# Refining a nanobody against a Paenibacillus TetR/AcrR family protein

The target is a Paenibacillus protein containing the C-terminal domain of a TetR/AcrR family transcriptional regulator, and the sequence used may cover only that domain. The binding site lay mainly on helices, one near the N-terminus and another midway along the chain.

Target sequence: MDLVDSLIFEINQKLLPYTNELTGKAKEPQKFIKVLFEVIFQQRNIYKALQSAKFDHVILDCLNEMMLSTAHDKSDENVYRIYFKAGALYNVLLKWIQSDFAKSIDEMTKICLEVYHTPMSQE

Starting nanobody (VHH, 119 residues): QVQLVESGGGLVQPGGSLRLSCAASGFFVVWSEMYWVRQAPGKGPEWLSHMEAGDGTTKYTDSVKGRFTISRDNAKNTLYLQMNSLKPDDTAVYYCVARRLTHPGIYYWGQGTQVTVSS

Every structure and every effect on binding described here was computed, and none was measured. Residues are numbered sequentially along each chain, not by an antibody scheme.

In the starting model, the nanobody's CDR1 loop placed Phe28, Val30 and Trp31 against a largely nonpolar surface that included the target's Ile8, Leu16 and Met66. In CDR3, Arg100, Leu101 and Thr102 met the target between Asn64 and Ser69, while framework residues Asn74 and Ala75 made backbone hydrogen bonds to the target's Gln13. Each mutant was built on the running best and compared with it.

## 1. L101K

Leu101 in CDR3 rested against the target's Leu68 and Ser69. Replacing it with lysine ranked worse, so the starting design remained the running best. The mutant could not be placed on the target with confidence, leaving its contacts unknown. A flexible, charged side chain was probably a poor substitute for leucine's nonpolar fit against Leu68.

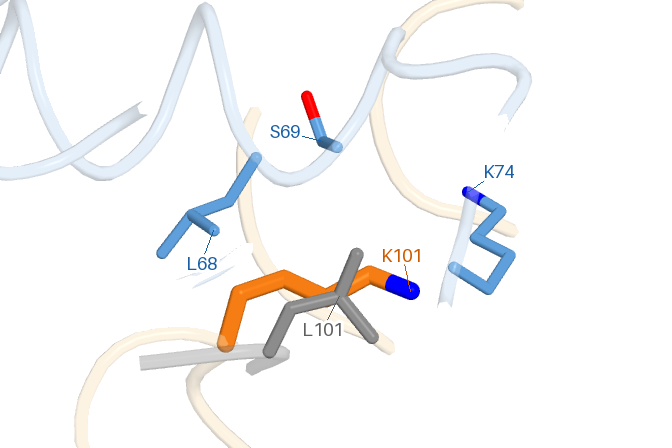
L101K beside the target's Leu68, Ser69 and Lys74, with the old side chain in gray, the new one in orange and target residues in blue. In every panel, a dashed line is a polar contact in that particular model; the text follows the consensus of the predictions, so the two can differ.

## 2. G26Q and F28A

Both substitutions fell in CDR1, where Gly26 had no consistent target contact and Phe28 lay against the target's Ile8, Phe9 and Asn12. The pair gave a predicted gain and became the running best.

Gln26 reached the target's Val4 and hydrogen-bonded to Asp5, through backbone as well as side chain. Ala28 only grazed Ile8 and Asn12. The nanobody's Trp31 also shifted, leaving Thr19 and Thr70 and settling against Ile11, Asn12 and Cys62. The new polar anchor may have helped, as may the room freed for the loop, but neither substitution was tested alone.

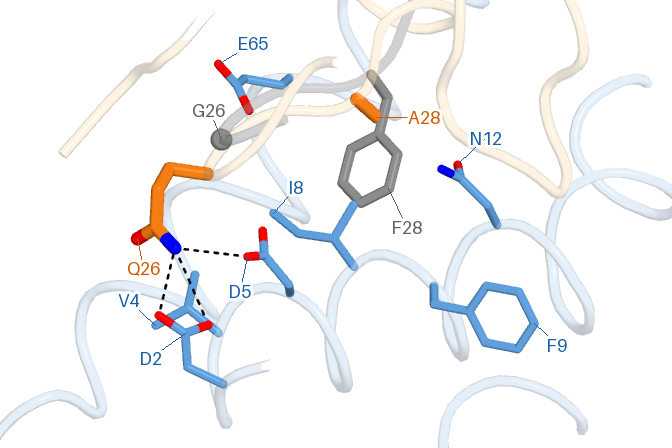
G26Q and F28A with the target's Asp2, Val4, Asp5, Ile8, Phe9, Asn12 and Glu65.

## 3. T102I

Thr102 in CDR3 sat against the target's Asn64 and Glu65. Isoleucine here ranked higher and was carried forward. It kept those contacts and extended to Asp61, while the nanobody's Trp31 stopped packing against Asn12. Even polar residues offer carbon atoms to pack against, and isoleucine probably covered more of them while retaining threonine's compact, β-branched shape.

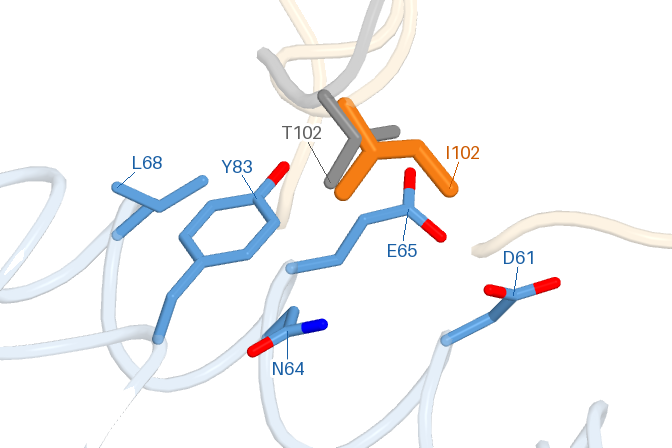
T102I among the target's Asp61, Asn64, Glu65, Leu68 and Tyr83.

## 4. F27M and R100A

Phe27 in CDR1 only brushed the target's Ile8, whereas Arg100 in CDR3 formed a salt bridge with Glu65. Changing them to methionine and alanine brought a large predicted loss, and both substitutions were dropped.

Met27 still brushed Ile8, but Ala100 scarcely reached Glu65. The nanobody's Leu101 gained a backbone hydrogen bond to Glu65 and Trp31 regained Asn12, while Gln26 lost a hydrogen bond to Asp5. Removing the salt bridge is a plausible cause, although its cost cannot be separated from that of F27M.

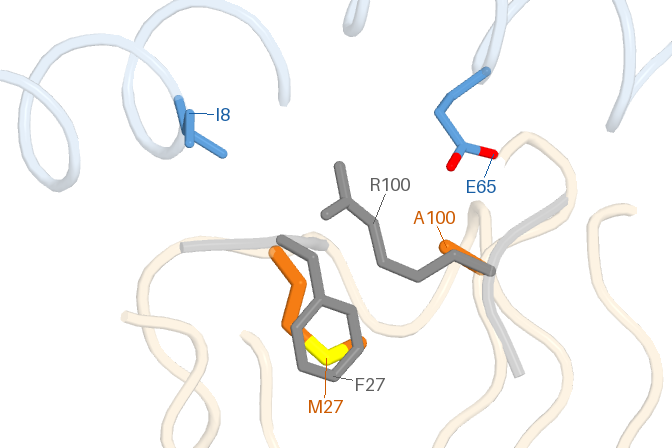
F27M and R100A with the target's Ile8 and Glu65.

## 5. I102Y

Tyrosine replaced Ile102, which lay against the target's Asp61, Asn64 and Glu65. The mutant ranked far lower, and isoleucine stayed. Tyr102 retained those neighbors and added Tyr83, so the contacts alone did not explain the drop. The position may suit a compact aliphatic group better than a long, rigid ring.

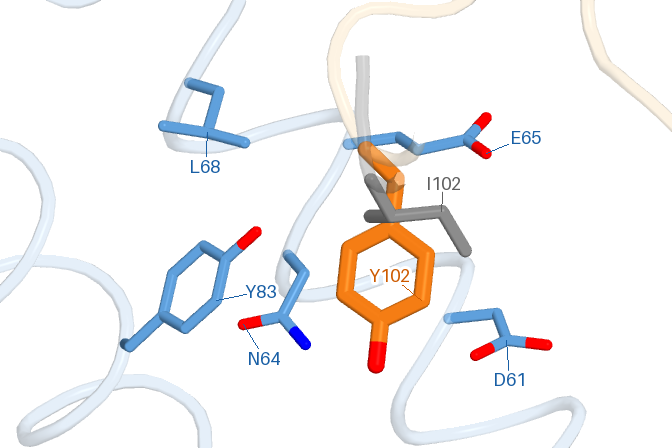
I102Y with the target's Asp61, Asn64, Glu65, Leu68 and Tyr83.

## 6. L101Y

Here tyrosine took the place of Leu101, next to the target's Leu68 and Ser69. This was predicted to weaken binding and was not kept. Tyr101 held both contacts and reached Lys74. Over in CDR1, however, Trp31 left Ile11 and Cys62 and returned to Thr19 and Thr70. The larger side chain may have nudged the nanobody into a less favorable seat.

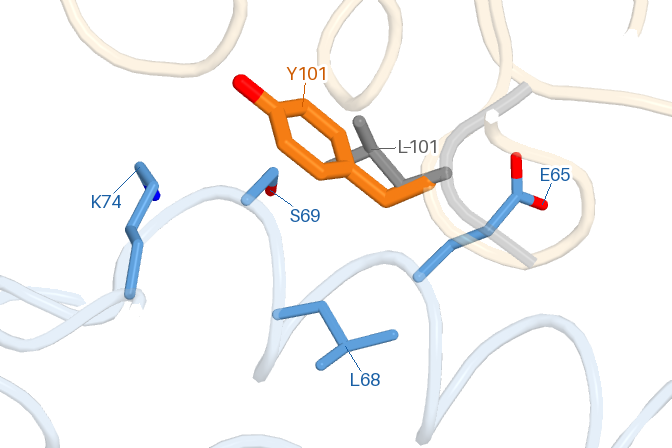
L101Y near the target's Glu65, Leu68, Ser69 and Lys74.

## 7. L101I

Leu101, the partner of the target's Leu68 and Ser69, was exchanged for its isomer isoleucine. The result ranked far worse, leaving the running best unchanged. Ile101 still met Leu68 but traded Ser69 for Glu65. The two side chains are similarly hydrophobic, so shape probably mattered: isoleucine branches closer to the backbone, which changes both its reach and the loop conformations it favors.

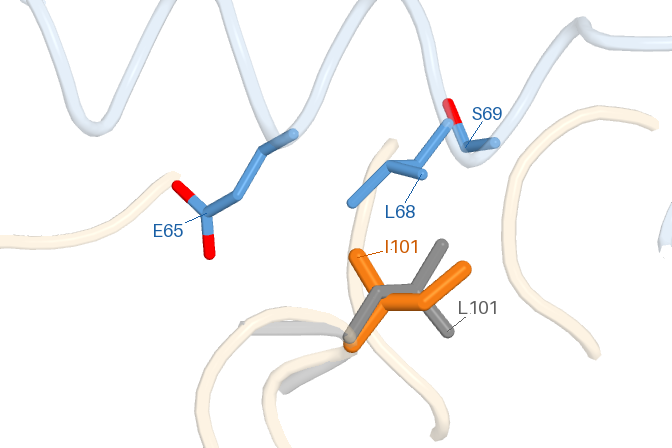
L101I with the target's Glu65, Leu68 and Ser69.

## 8. W31F

Trp31 in CDR1 contacted the target's Ile11, Cys62, Glu65, Met66 and Ser69. Phenylalanine was predicted to strengthen binding, and this mutant became the running best.

Phe31 exchanged Cys62 for Leu16 and kept the other contacts. The nanobody's Asn74 also gained a backbone hydrogen bond to Asn12. The smaller, wholly nonpolar ring probably fitted more easily among Ile11, Leu16 and Met66, where the two helices offered a shared hydrophobic patch.

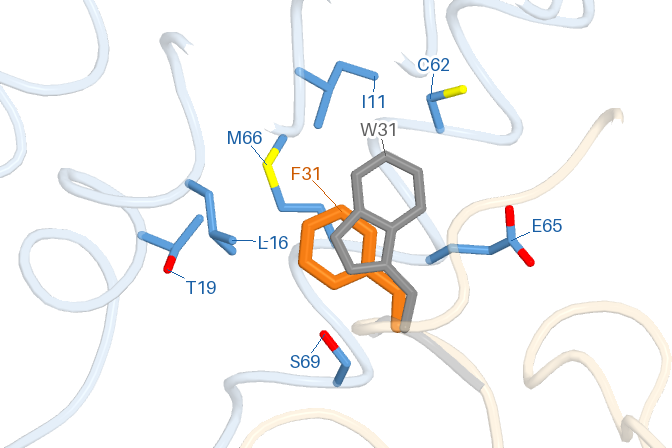
W31F among the target's Ile11, Leu16, Thr19, Cys62, Glu65, Met66 and Ser69.

## 9. V30I and L101I

Val30 in CDR1 leaned on the target's Leu16, and Leu101 on Leu68 and Ser69. With isoleucine at both positions, the design ranked far lower and was discarded.

Ile30 made only glancing contact with Leu16, and Ile101 again traded Ser69 for Glu65. The nanobody's Phe31 moved from Ile11 to Asn12, and Asn74 lost its hold on Asn12 and Leu16. L101I had already caused a large predicted loss alone and could account for this one, so the effect of V30I remained uncertain.

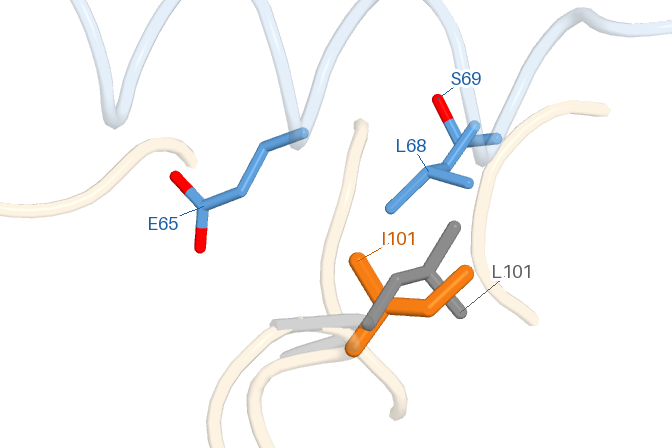
L101I, one of this mutant's substitutions, with the target's Glu65, Leu68 and Ser69.

## 10. A28D and L101Q

Ala28 lightly touched the target's Ile8 and Asn12, while Leu101 covered Leu68 and Ser69. Introducing aspartate and glutamine produced a large predicted loss, and neither was retained. No reliable bound arrangement emerged. Both substitutions put polar groups where nonpolar ones had faced a hydrophobic residue, so either could have contributed.

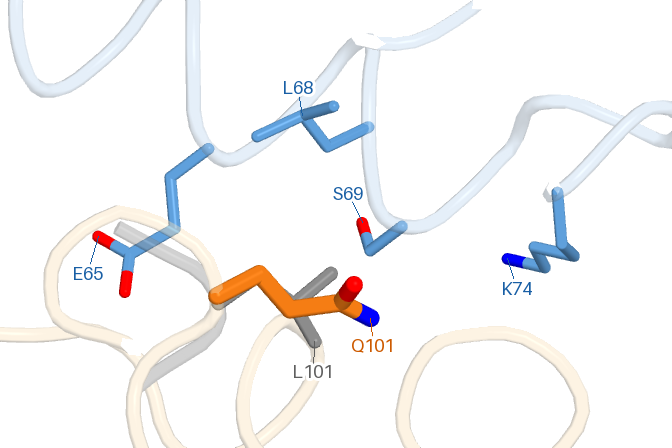
L101Q, one of this mutant's substitutions, with the target's Glu65, Leu68, Ser69 and Lys74.

## 11. A28I and I102T

This mutant enlarged Ala28, at the edge of the target's Ile8 and Asn12, and restored threonine in place of Ile102, beside Asp61, Asn64 and Glu65. It ranked far worse, and the running best stood.

Ile28 settled against Ile11 and Ile8, but the nanobody's Phe31 lost Ile11, and Thr102 fell short of Asp61. Undoing the gain from T102I probably explained part of the drop. Ile28 may also have competed with Phe31 for Ile11.

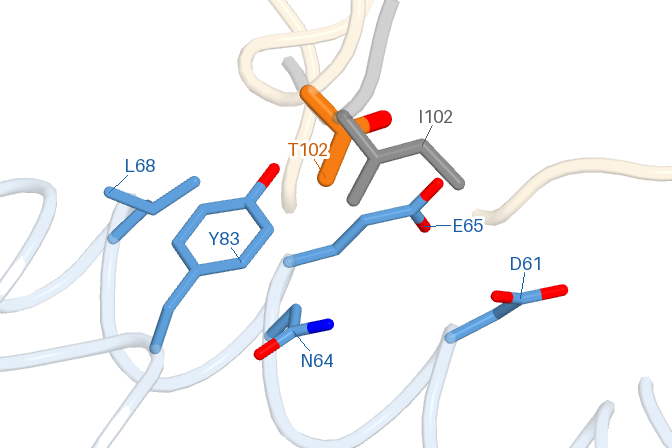
I102T, one of this mutant's substitutions, with the target's Asp61, Asn64, Glu65, Leu68 and Tyr83.

## 12. H103R

His103 in CDR3 had no persistent contact with the target. Arginine ranked about the same and was not adopted. It just reached the target's Asp61 without forming a salt bridge, which suggests that an opposite charge nearby adds little unless it is well positioned.

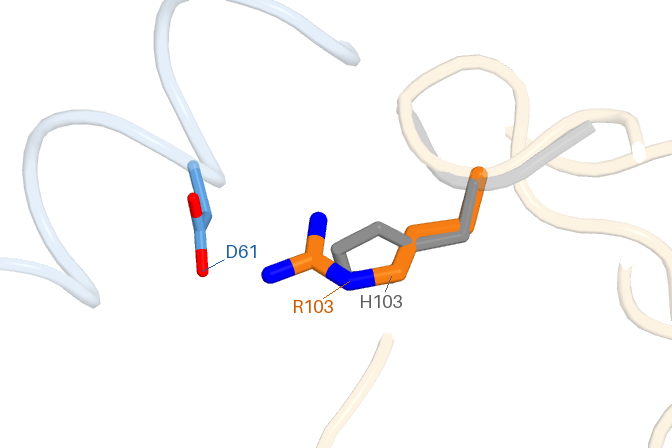
H103R beside the target's Asp61.

## 13. I106V

Ile106, further along CDR3, made no steady contact with the target. Shortening it to valine left predicted binding essentially unchanged, and isoleucine remained. Val106 also stayed clear of the target, so the missing carbon probably mattered little to the interface.

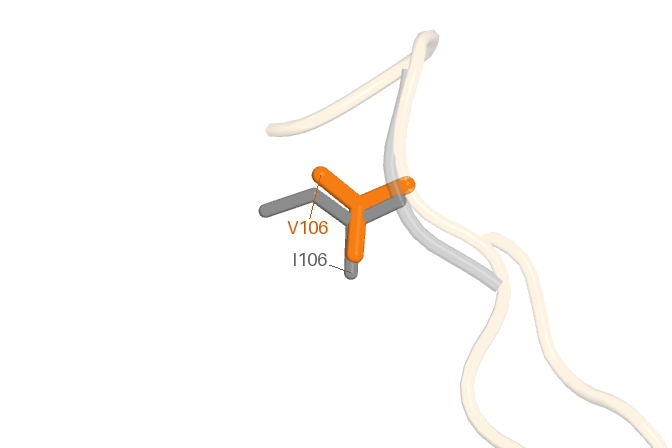
I106V, with no target residue close enough to be drawn.

## 14. Q26N and I102E

By now, Gln26 hydrogen-bonded to the target's Asp2 and Asp5 and touched Val4, while Ile102 lay against Asp61, Asn64 and Glu65. Substituting asparagine and glutamate was predicted to weaken binding sharply, and the pair was dropped.

The modeled complex was too uncertain for its contacts to be read. Glu102 would bring a negative charge close to Asp61 and Glu65, and the shorter Asn26 might not reach glutamine's partners. Either or both could have been responsible.

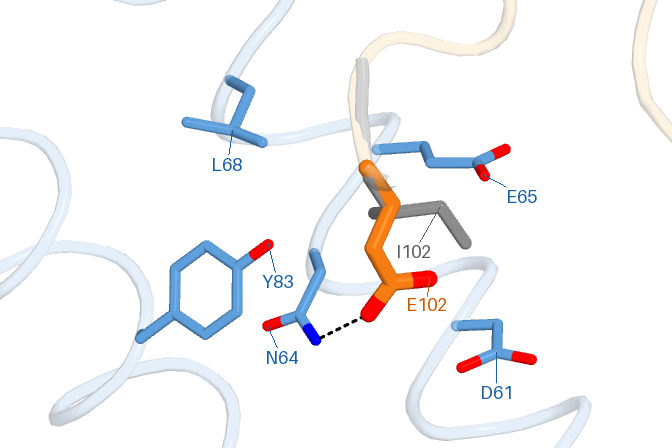
I102E, one of this mutant's substitutions, with the target's Asp61, Asn64, Glu65, Leu68 and Tyr83.

## 15. F27I

Phe27 in CDR1 made only marginal contact with the target's Ile8. Isoleucine in its place ranked far lower, so phenylalanine was kept.

Ile27 had no lasting target contact. The nanobody's Phe31 slipped from Ile11 to Asn12, Asn74 switched its backbone hydrogen bond from Asn12 to Gln13, and Arg100 gained packing against Glu65. These shifts suggest that Phe27 supported the shape of CDR1. If so, F27M may have contributed to the predicted loss in mutant 4.

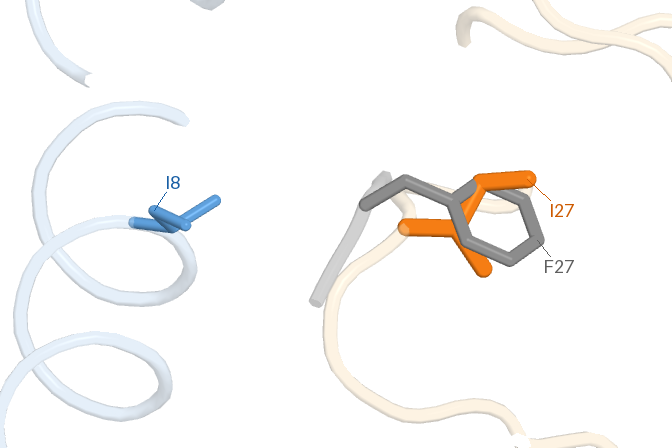
F27I near the target's Ile8.

## The final design

The best design overall was mutant 8, carrying G26Q, F28A, W31F and T102I. It ranked far better than the start, and its interface was predicted with confidence.

Final sequence: QVQLVESGGGLVQPGGSLRLSCAASQFAVVFSEMYWVRQAPGKGPEWLSHMEAGDGTTKYTDSVKGRFTISRDNAKNTLYLQMNSLKPDDTAVYYCVARRLIHPGIYYWGQGTQVTVSS

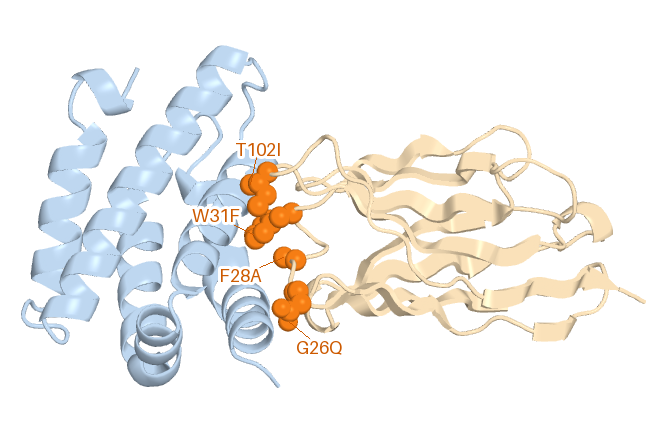
The final complex, with the target in pale blue, the nanobody in pale orange and side chains that differ from the start as orange spheres.

## What this target wants from a binder

In CDR1, the predictions favor phenylalanine over tryptophan at position 31, against the target's Ile11, Leu16 and Met66, with Val30 alongside on Leu16. They also favor glutamine at 26, bonding to Asp2 and Asp5, together with a small residue at 28, though these were only gained as a pair. Phe27 appears worth preserving despite its slight contact, and framework Asn74 adds a backbone hydrogen bond to the target's Asn12.

In CDR3, the favored arrangement is Arg100 paired with the target's Glu65, leucine at 101 against Leu68 and Ser69, and compact, nonpolar isoleucine at 102 across Asp61, Asn64 and Glu65. The substitutions tried at 103 and 106 made little difference.

The predictions argue against charged, aromatic or β-branched replacements for Leu101, tyrosine at 102 and isoleucine at 27. On weaker evidence from paired substitutions, they also discourage acidic residues at 28 or 102 and removing Arg100. At this site, a well-fitting shape appeared to matter more than simply reaching extra target residues.